User: The target is a DUF3617 family protein from the Erythrobacter/Porphyrobacter group, possibly a single domain: MAQTVDEDMKPQPGRYESRVELISMDIPGVPANMMGMMKGAFERTVTICLTPEEVEEGYKDALRKSQDGDCRYKSFSATGGKMDAEMVCDTDNGSMTLTMTGTGTPTTSDVTMMMKGNMGPGPGTMSMRVRQKRIGDC
The starting binder is a nanobody: EVQLVESGGGLVQTGGSLRLSCTASGSIGNSVVQGWYRQVPGTQYELVAGILRSGDEMYEDSVKGRFTISRDNAKNTLYLQMNSLKPEDTGMYYCAGFGSLSVWESWGQGTQVTVSS

Structure prediction before any mutation:
């Protein structure tokens, strides 16, 4: 698989605040009166712990492991402060594509994710901005 | 892989009640929204009720006040209480969970609700 990762972009272990903002959502069958509440439900802030072991495995493995389904990278690049990835997942309902573009440092990231594939009863899309910032030790 | 099994459908007269259940075979605890879709054959699926991770509930306008969604996390089960049923509620009912960064689970086989006049 195509992979290019700068050593100086290797994430620092620690406790991270992860903020998820929904950019767009097109999920089939969702009535208009529910759309706002659905969109709001996908926006959240959580705290995660990135261990030294997880850093040694690479943060691209952490992204892949967080996906449900049979997923593989088509490409992954983390160079010069820029991050780009494309992943394809095979599910019972067909294939799903996830792309990621953004920027990062060893302690921050700001990425836009676009997901395309079956989302409930049929094809849909969802795009999110995920910003992460190290806030301390675990 | 998580499998979803719906049950509780049946034939009922107008004005009657049914309680649908959906039990997951594995954890869907990371789901952002859990909900019920319905489909009249030959039409598109429509989300009729949903419950957020926060516990907030949402309903399609035509079922508001008649349907109540609830969740029992200990049993990994989602419920839909359907009261004051009307013939237009007839359809196949499916449950689903929506994740934020996960691929979606497959729908179950559904449970038929038929409301006679």
């Amino acid at each position: 698989m195509a992979q290019t990762v700068d050593e100086d972009m290797k994430p620092q272990p620690g406790r991270y605040e992860s903020r998820v903002e929904l950019i767009s959502m097109d999920i089939p069958g969702v009535p208009a009166n529910m759309m706002g509440m659905m969109k709001g439900a996908f926006e959240r802030t959580v705290t995660i712990c990135l261990t030294p072991e997880e850093v040694e495995e690479g943060y691209k493995d952490a992204l892949r492991k967080s996906q449900d389904g049979d997923c593989r990278y088509k490409s992954f690049s983390a160079t010069g402060g820029k991050m780009d990835a494309e992943m394809v997942c095979d599910t019972d309902n067909g294939s799903m594509t996830l792309t990621m573009t953004g920027t990062g440092t060893p302690t921050t990231s700001d990425v836009t994710m676009m997901m395309k594939g079956n989302m409930g009863p049929g094809p849909g899309t969802m795009s999110m901005r995920v910003r992460q910032k190290r806030i301390g030790d675990c | 892989e998580v499998q979803l099994v719906e049950s509780g459908g049946g034939l009922v007269q107008t004005g009657g009640s049914l309680r649908l259940s959906c039990t997951a075979s594995g954890s869907i605890g990371n789901s952002v929204v859990q909900g019920w879709y319905r489909q009249v054959p030959g039409t598109q699926y429509e989300l009729v009720a949903g419950i957020l991770r926060s516990g907030d509930e949402m309903y399609e306008d035509s079922v508001k006040g008649r349907f109540t969604i609830s969740r029992d996390n200990a049993k990994n089960t989602l419920y839909l209480q359907m009261n004051s049923l009307k013939p237009e509620d007839t359809g196949m009912y499916y449950c689903a969970g929506f994740g934020s960064l996960s691929v979606w689970e497959s729908w179950g086989q559904g449970t038929q609700v038929t409301v006679s006049s």
Where do they meet?

Advisor: With each chain numbered sequentially, the binder's CDR1 and CDR2 cover a greasy helical patch of target M34, M37, M38, A41 and F42. Its framework meets the target's P28 to P31 loop and P121, while CDR3 reaches toward target D68, D92 and several methionines. Nothing here is measured: every structure and effect on binding is a model's prediction.

User: Is a candidate with Y to N at position 59, S to Y at 102, V to K at 103 and S to N at 106 an improvement?

Advisor: No, it is predicted to be on par. Y102 trades target D68 for M115, M126 and M128, and K103 adds target T91 and M119, but N106 loses the hydrogen bond to target D92. N59 keeps its backbone bond to target N33. Gains and losses may cancel, and the start remains the incumbent.

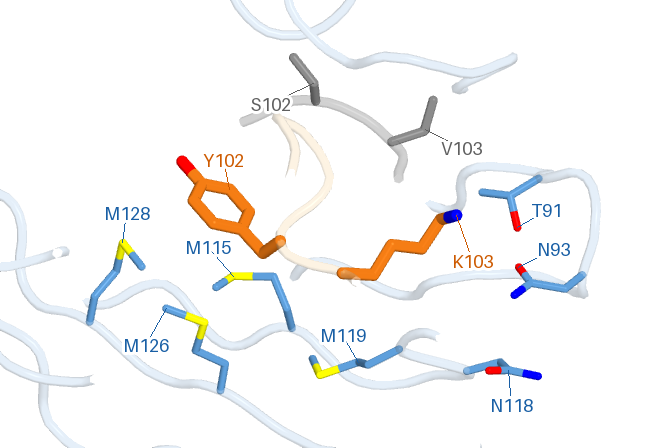
V to K at position 103 and S to Y at 102 near target M115, M119 and M126, with old side chains gray, new ones orange and target residues blue. Dashes in these pictures mark polar contacts in a single prediction; the text follows the consensus of the predictions, so the two can differ.

User: Might E to L at position 57, Y to G at 59 and G to N at 99 weaken binding?

Advisor: Yes, much poorer binding is expected. Originally, E57 grazes target M37, G99 grazes target F42 and Y59 bonds to target N33. The candidate cannot be placed reliably, so contacts offer no explanation.

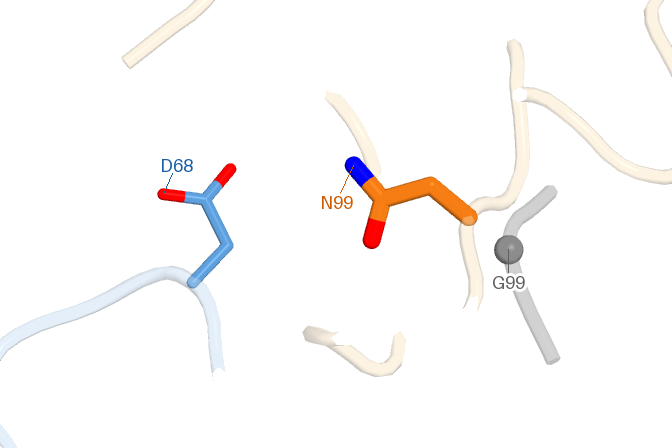
G to N at position 99 near target D68, overlaid on the incumbent's pose.

User: Characterise the effect of D to W at position 56, E to W at 57 and W to Y at 104.

Advisor: Strongly unfavourable: predicted binding suffers badly. Both acids sit at the edge of target M37, and W104 rests against target M119. Adjacent tryptophans may be too bulky, but no dependable pose emerges to confirm that.

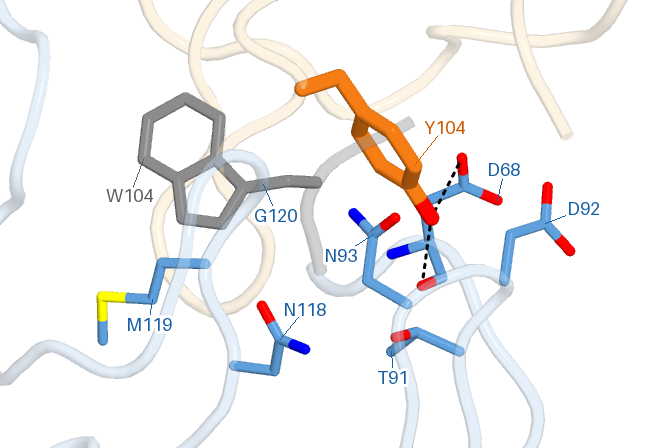
W to Y at position 104 near target N118, M119 and G120.

User: Does L to F at position 52, G to N at 99, L to I at 101 and S to N at 106 beat the incumbent?

Advisor: No, it is a predicted step backward. F52 adds target M38, but binder V33 loses it, and N99 makes only glancing contacts. I101 gives up a backbone hydrogen bond to target Q67, and N106 the bond to target D92, which may outweigh the larger ring's reach.

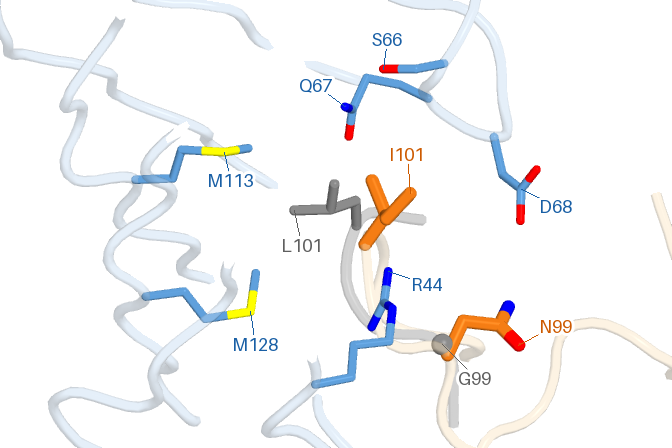
L to I at position 101 and G to N at 99 near target R44, Q67 and D68.

User: Might V to W at position 32, V to E at 33, L to W at 52 and G to K at 99 bind more poorly?

Advisor: Yes, far poorer binding is expected. V32, V33 and L52 cover target M37, M38, A41 and F42. Large rings could crowd that patch, and burying an acid is costly, though the new pose is too uncertain to tell.

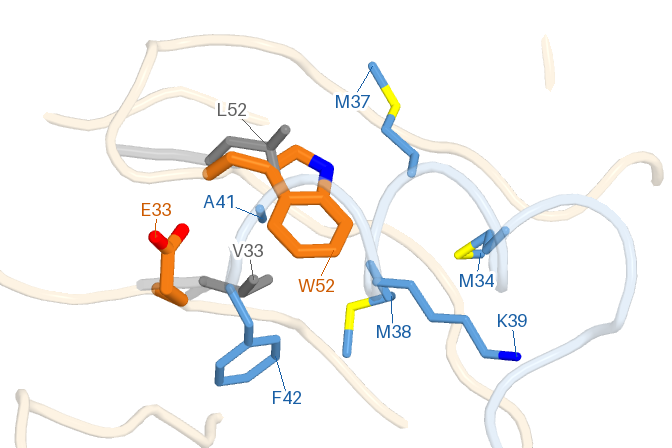
L to W at position 52 and V to E at 33 near target M38, A41 and F42, overlaid on the incumbent's pose.

User: What is the effect of R to K at position 53, S to H at 100 and L to E at 101?

Advisor: Neutral: predicted binding is about the same. R53's like-charge approach to target R44 disappears, and H100 only brushes that arginine. E101 forms a salt bridge with it but gives up target Q67 and M128, perhaps an even trade. The incumbent stays.

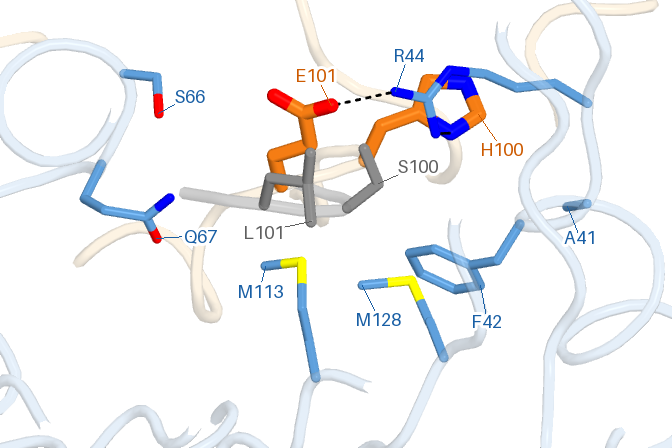
L to E at position 101 and S to H at 100 near target R44 and Q67.

User: Is V to A at position 32, S to Y at 100 and E to N at 105 an improvement?

Advisor: Yes, a predicted improvement, and all three substitutions carry forward. Y100 lies against target F42 and R44, which serine only skims. N105 removes a negative charge beside target D68 and hydrogen bonds to target N93 and the N118 backbone. A32 keeps target F42 but releases A41. Aromatic packing and relieved repulsion are plausible causes, though neither is isolated.

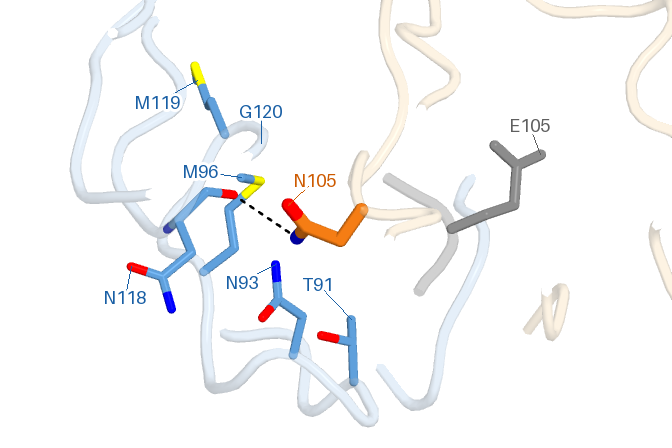
E to N at position 105 near target N93, N118 and M119.

User: Might L to K at position 52, Y to A at 59, F to I at 98 and Y to F at 100 weaken binding?

Advisor: Yes, it is expected to be far weaker. In the incumbent, L52 covers target M37 and A41, and F98 meets target I27, M38 and F42. Lysine may suit such greasy surroundings poorly, but without a trustworthy pose the cause stays open.

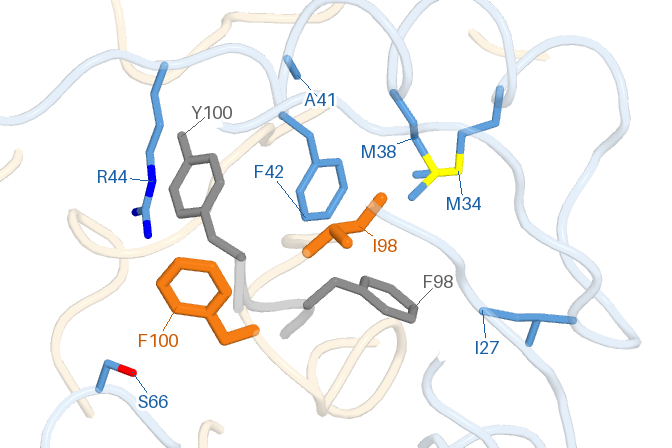
Y to F at position 100 and F to I at 98 near target I27, F42 and R44.

User: Characterise F to H at position 98, Y to N at 100 and L to F at 101.

Advisor: Unfavourable: predicted binding suffers. H98 exchanges target M38 for M119, N100 loses target R44, and binder Y37 drops its bond to target P28. F101 reaches target M113 and V130 in place of M128, apparently too little to offset more polar residues around target F42.

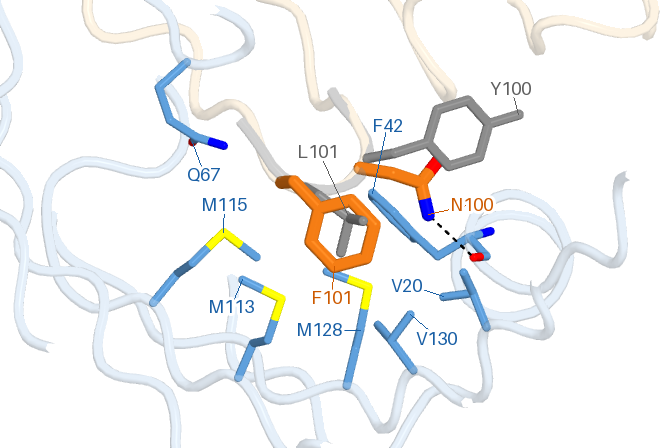
L to F at position 101 and Y to N at 100 near target V20, F42 and M113.

User: Does M to P at position 58, G to K at 99, Y to L at 100 and W to F at 104 improve matters?

Advisor: No, it is a large predicted step backward. P58 loses target M38, L100 abandons target F42 and R44 for V20, and F104 only skims target G120. K99 gains a salt bridge to target D68, which seemingly cannot replace the lost packing.

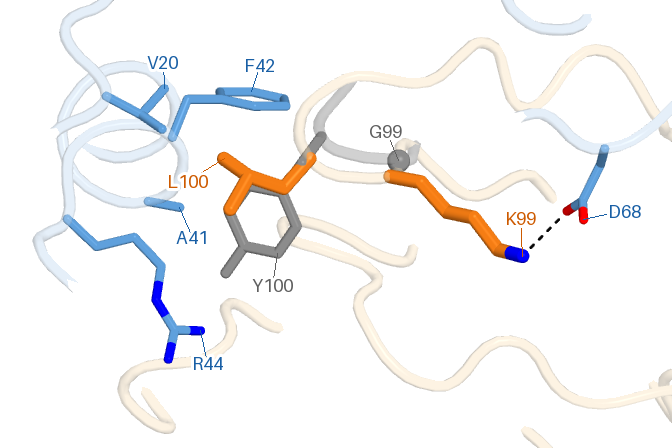
Y to L at position 100 and G to K at 99 near target V20, F42 and D68.

User: Might D to L at position 56, G to K at 99, Y to R at 100 and N to D at 105 bind more poorly?

Advisor: Yes, much poorer binding is expected. R100 leaves target F42 and R44 for a salt bridge with D68, which K99 merely grazes. D105 loses the asparagine's hydrogen bonds, plausibly because an acid suits this acidic region badly. L56 gains target M37, but binder L52 loses it.

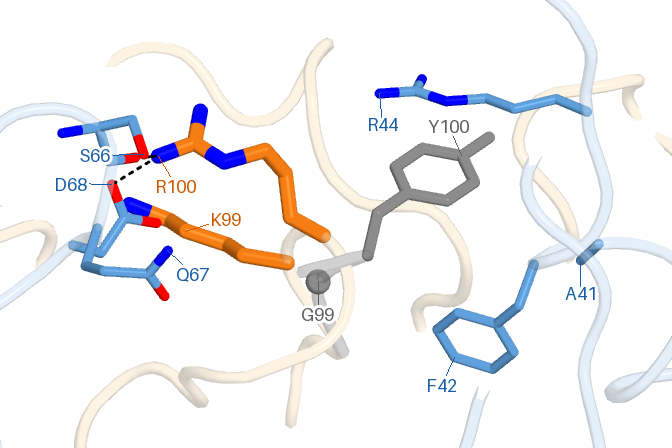
Y to R at position 100 and G to K at 99 near target F42, S66 and D68.

User: What is the effect of L to I at position 52, L to N at 101, S to G at 102 and W to K at 104?

Advisor: Favourable: predicted binding improves, and this becomes the incumbent. I52 retains target M37 and A41, and binder L47 gains target M38. K104 puts a positive charge against target D68, where tryptophan has no stable partner. N101 loses the backbone bond to target Q67 and, like G102, touches only lightly, so contacts explain the gain only partly.

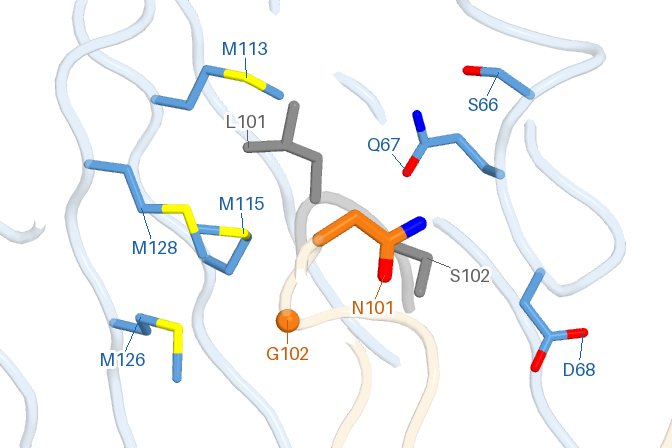
L to N at position 101 and S to G at 102 near target Q67, M115 and M128.

User: Is M to R at position 58, Y to L at 59, F to L at 98 and G to A at 102 an improvement?

Advisor: No, it is a predicted step backward. R58 loses target M34 and M38, while L98 gives up the ring's hold on target I27, F42, M119 and G120. L59 keeps its backbone bond and A102 settles against target M96 and M119, but the thinner hydrophobic core probably matters more.

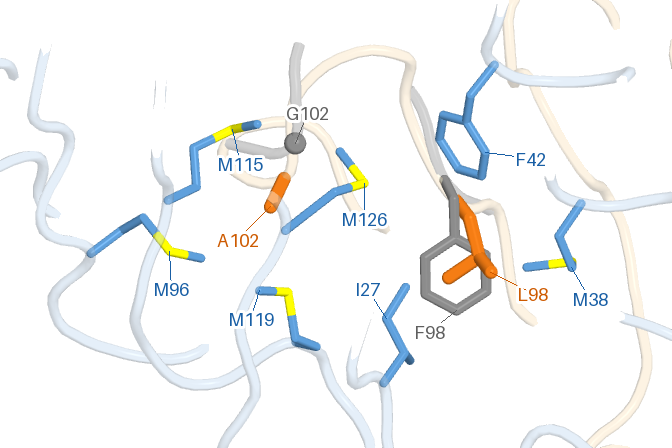
F to L at position 98 and G to A at 102 near target I27, F42 and M119.

User: Might M to V at position 58, Y to H at 59, N to L at 101 and K to L at 104 weaken binding?

Advisor: Yes, a large loss is expected. The shorter V58 misses target M38, and L104 meets target D68 without a complementary charge. H59 keeps the backbone bond and L101 touches only lightly. These modest changes do not fully explain so large a drop.

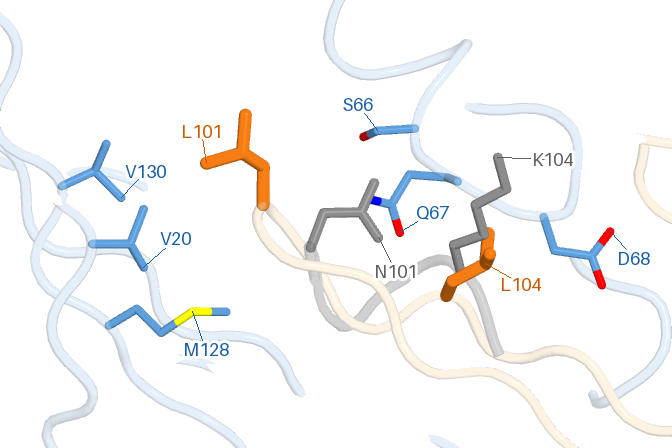
N to L at position 101 and K to L at 104 near target Q67 and D68.

User: Characterise A to L at position 32, Y to L at 100, V to Q at 103 and K to E at 104.

Advisor: Unfavourable: predicted binding declines. L32 picks up target R44 as L100 leaves it for V20 and M128. Q103 swaps target M96 for D68, while E104 loses D68, plausibly through repulsion. Binder N105 also loses its hydrogen bonds.

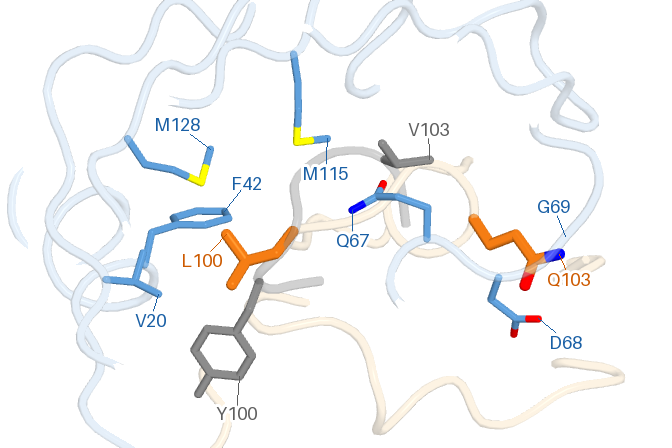
Y to L at position 100 and V to Q at 103 near target F42, Q67 and D68.

User: Does Q to M at position 34, N to S at 101, V to L at 103 and K to R at 104 beat the incumbent?

Advisor: No, it is predicted to be on par, so the incumbent stays. R104 forms a salt bridge with target D68, and L103 adds target Q67 and C89 to M96. Position 34 stays off the interface and S101 remains peripheral. Preserved charge and hydrophobicity may explain the tie.

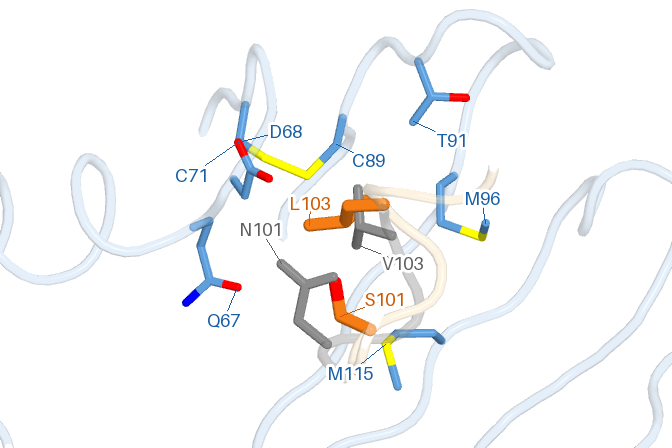
V to L at position 103 and N to S at 101 near target Q67, C89 and M96.

User: Might I to L at position 52, D to T at 56 and N to L at 101 bind more poorly?

Advisor: Yes, poorer binding is expected. L52 and T56 both loosen their hold on target M37, and L101 finds only glancing contacts. Binder L47 loses target M38 and N105 its bond to target N93, suggesting a looser fit overall.

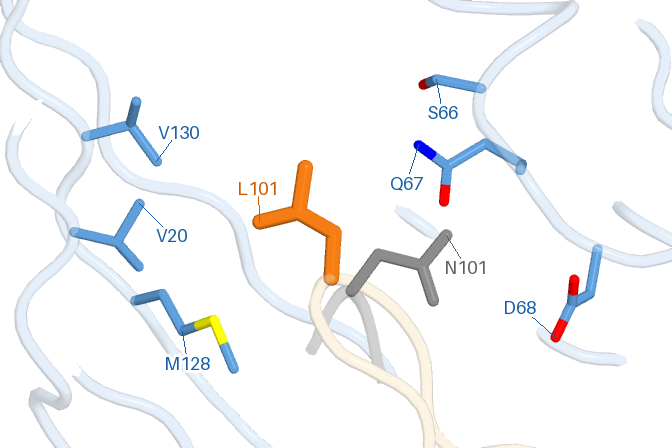
N to L at position 101 near target V20, M128 and V130.

User: Which design comes out best?

Advisor: The incumbent carrying A32, I52, Y100, N101, G102, K104 and N105 is predicted to bind better than the start, with moderate confidence in its interface: EVQLVESGGGLVQTGGSLRLSCTASGSIGNSAVQGWYRQVPGTQYELVAGIIRSGDEMYEDSVKGRFTISRDNAKNTLYLQMNSLKPEDTGMYYCAGFGYNGVKNSWGQGTQVTVSS

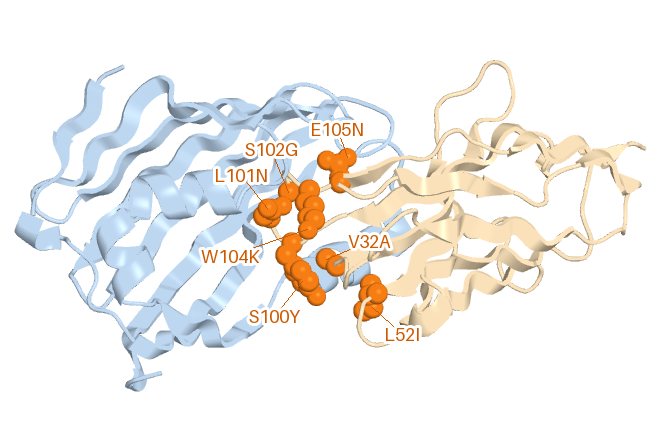
The whole final complex, target pale blue and binder pale orange, with side chains that differ from the start as orange spheres.

User: What does this target want from a binder?

Advisor: The predictions favor hydrophobic cover for its helical patch: small A32 and V33, aliphatic L47 and I52, long M58, and aromatic F98 and Y100 around target F42. Binder Y37, Y45 and W107 hold the target's loops, while position 59 bonds through its backbone. Near the target's acidic D68, they favor lysine or arginine at 104 and a neutral hydrogen-bonding asparagine at 105, with a small residue such as asparagine or serine at 101.

They disfavor acids at 104 or 105, trading hydrophobic packing for a salt bridge to target D68, and replacing M58, F98, G99 or Y100. Substitutions always come in groups here, so each single-position preference remains an inference.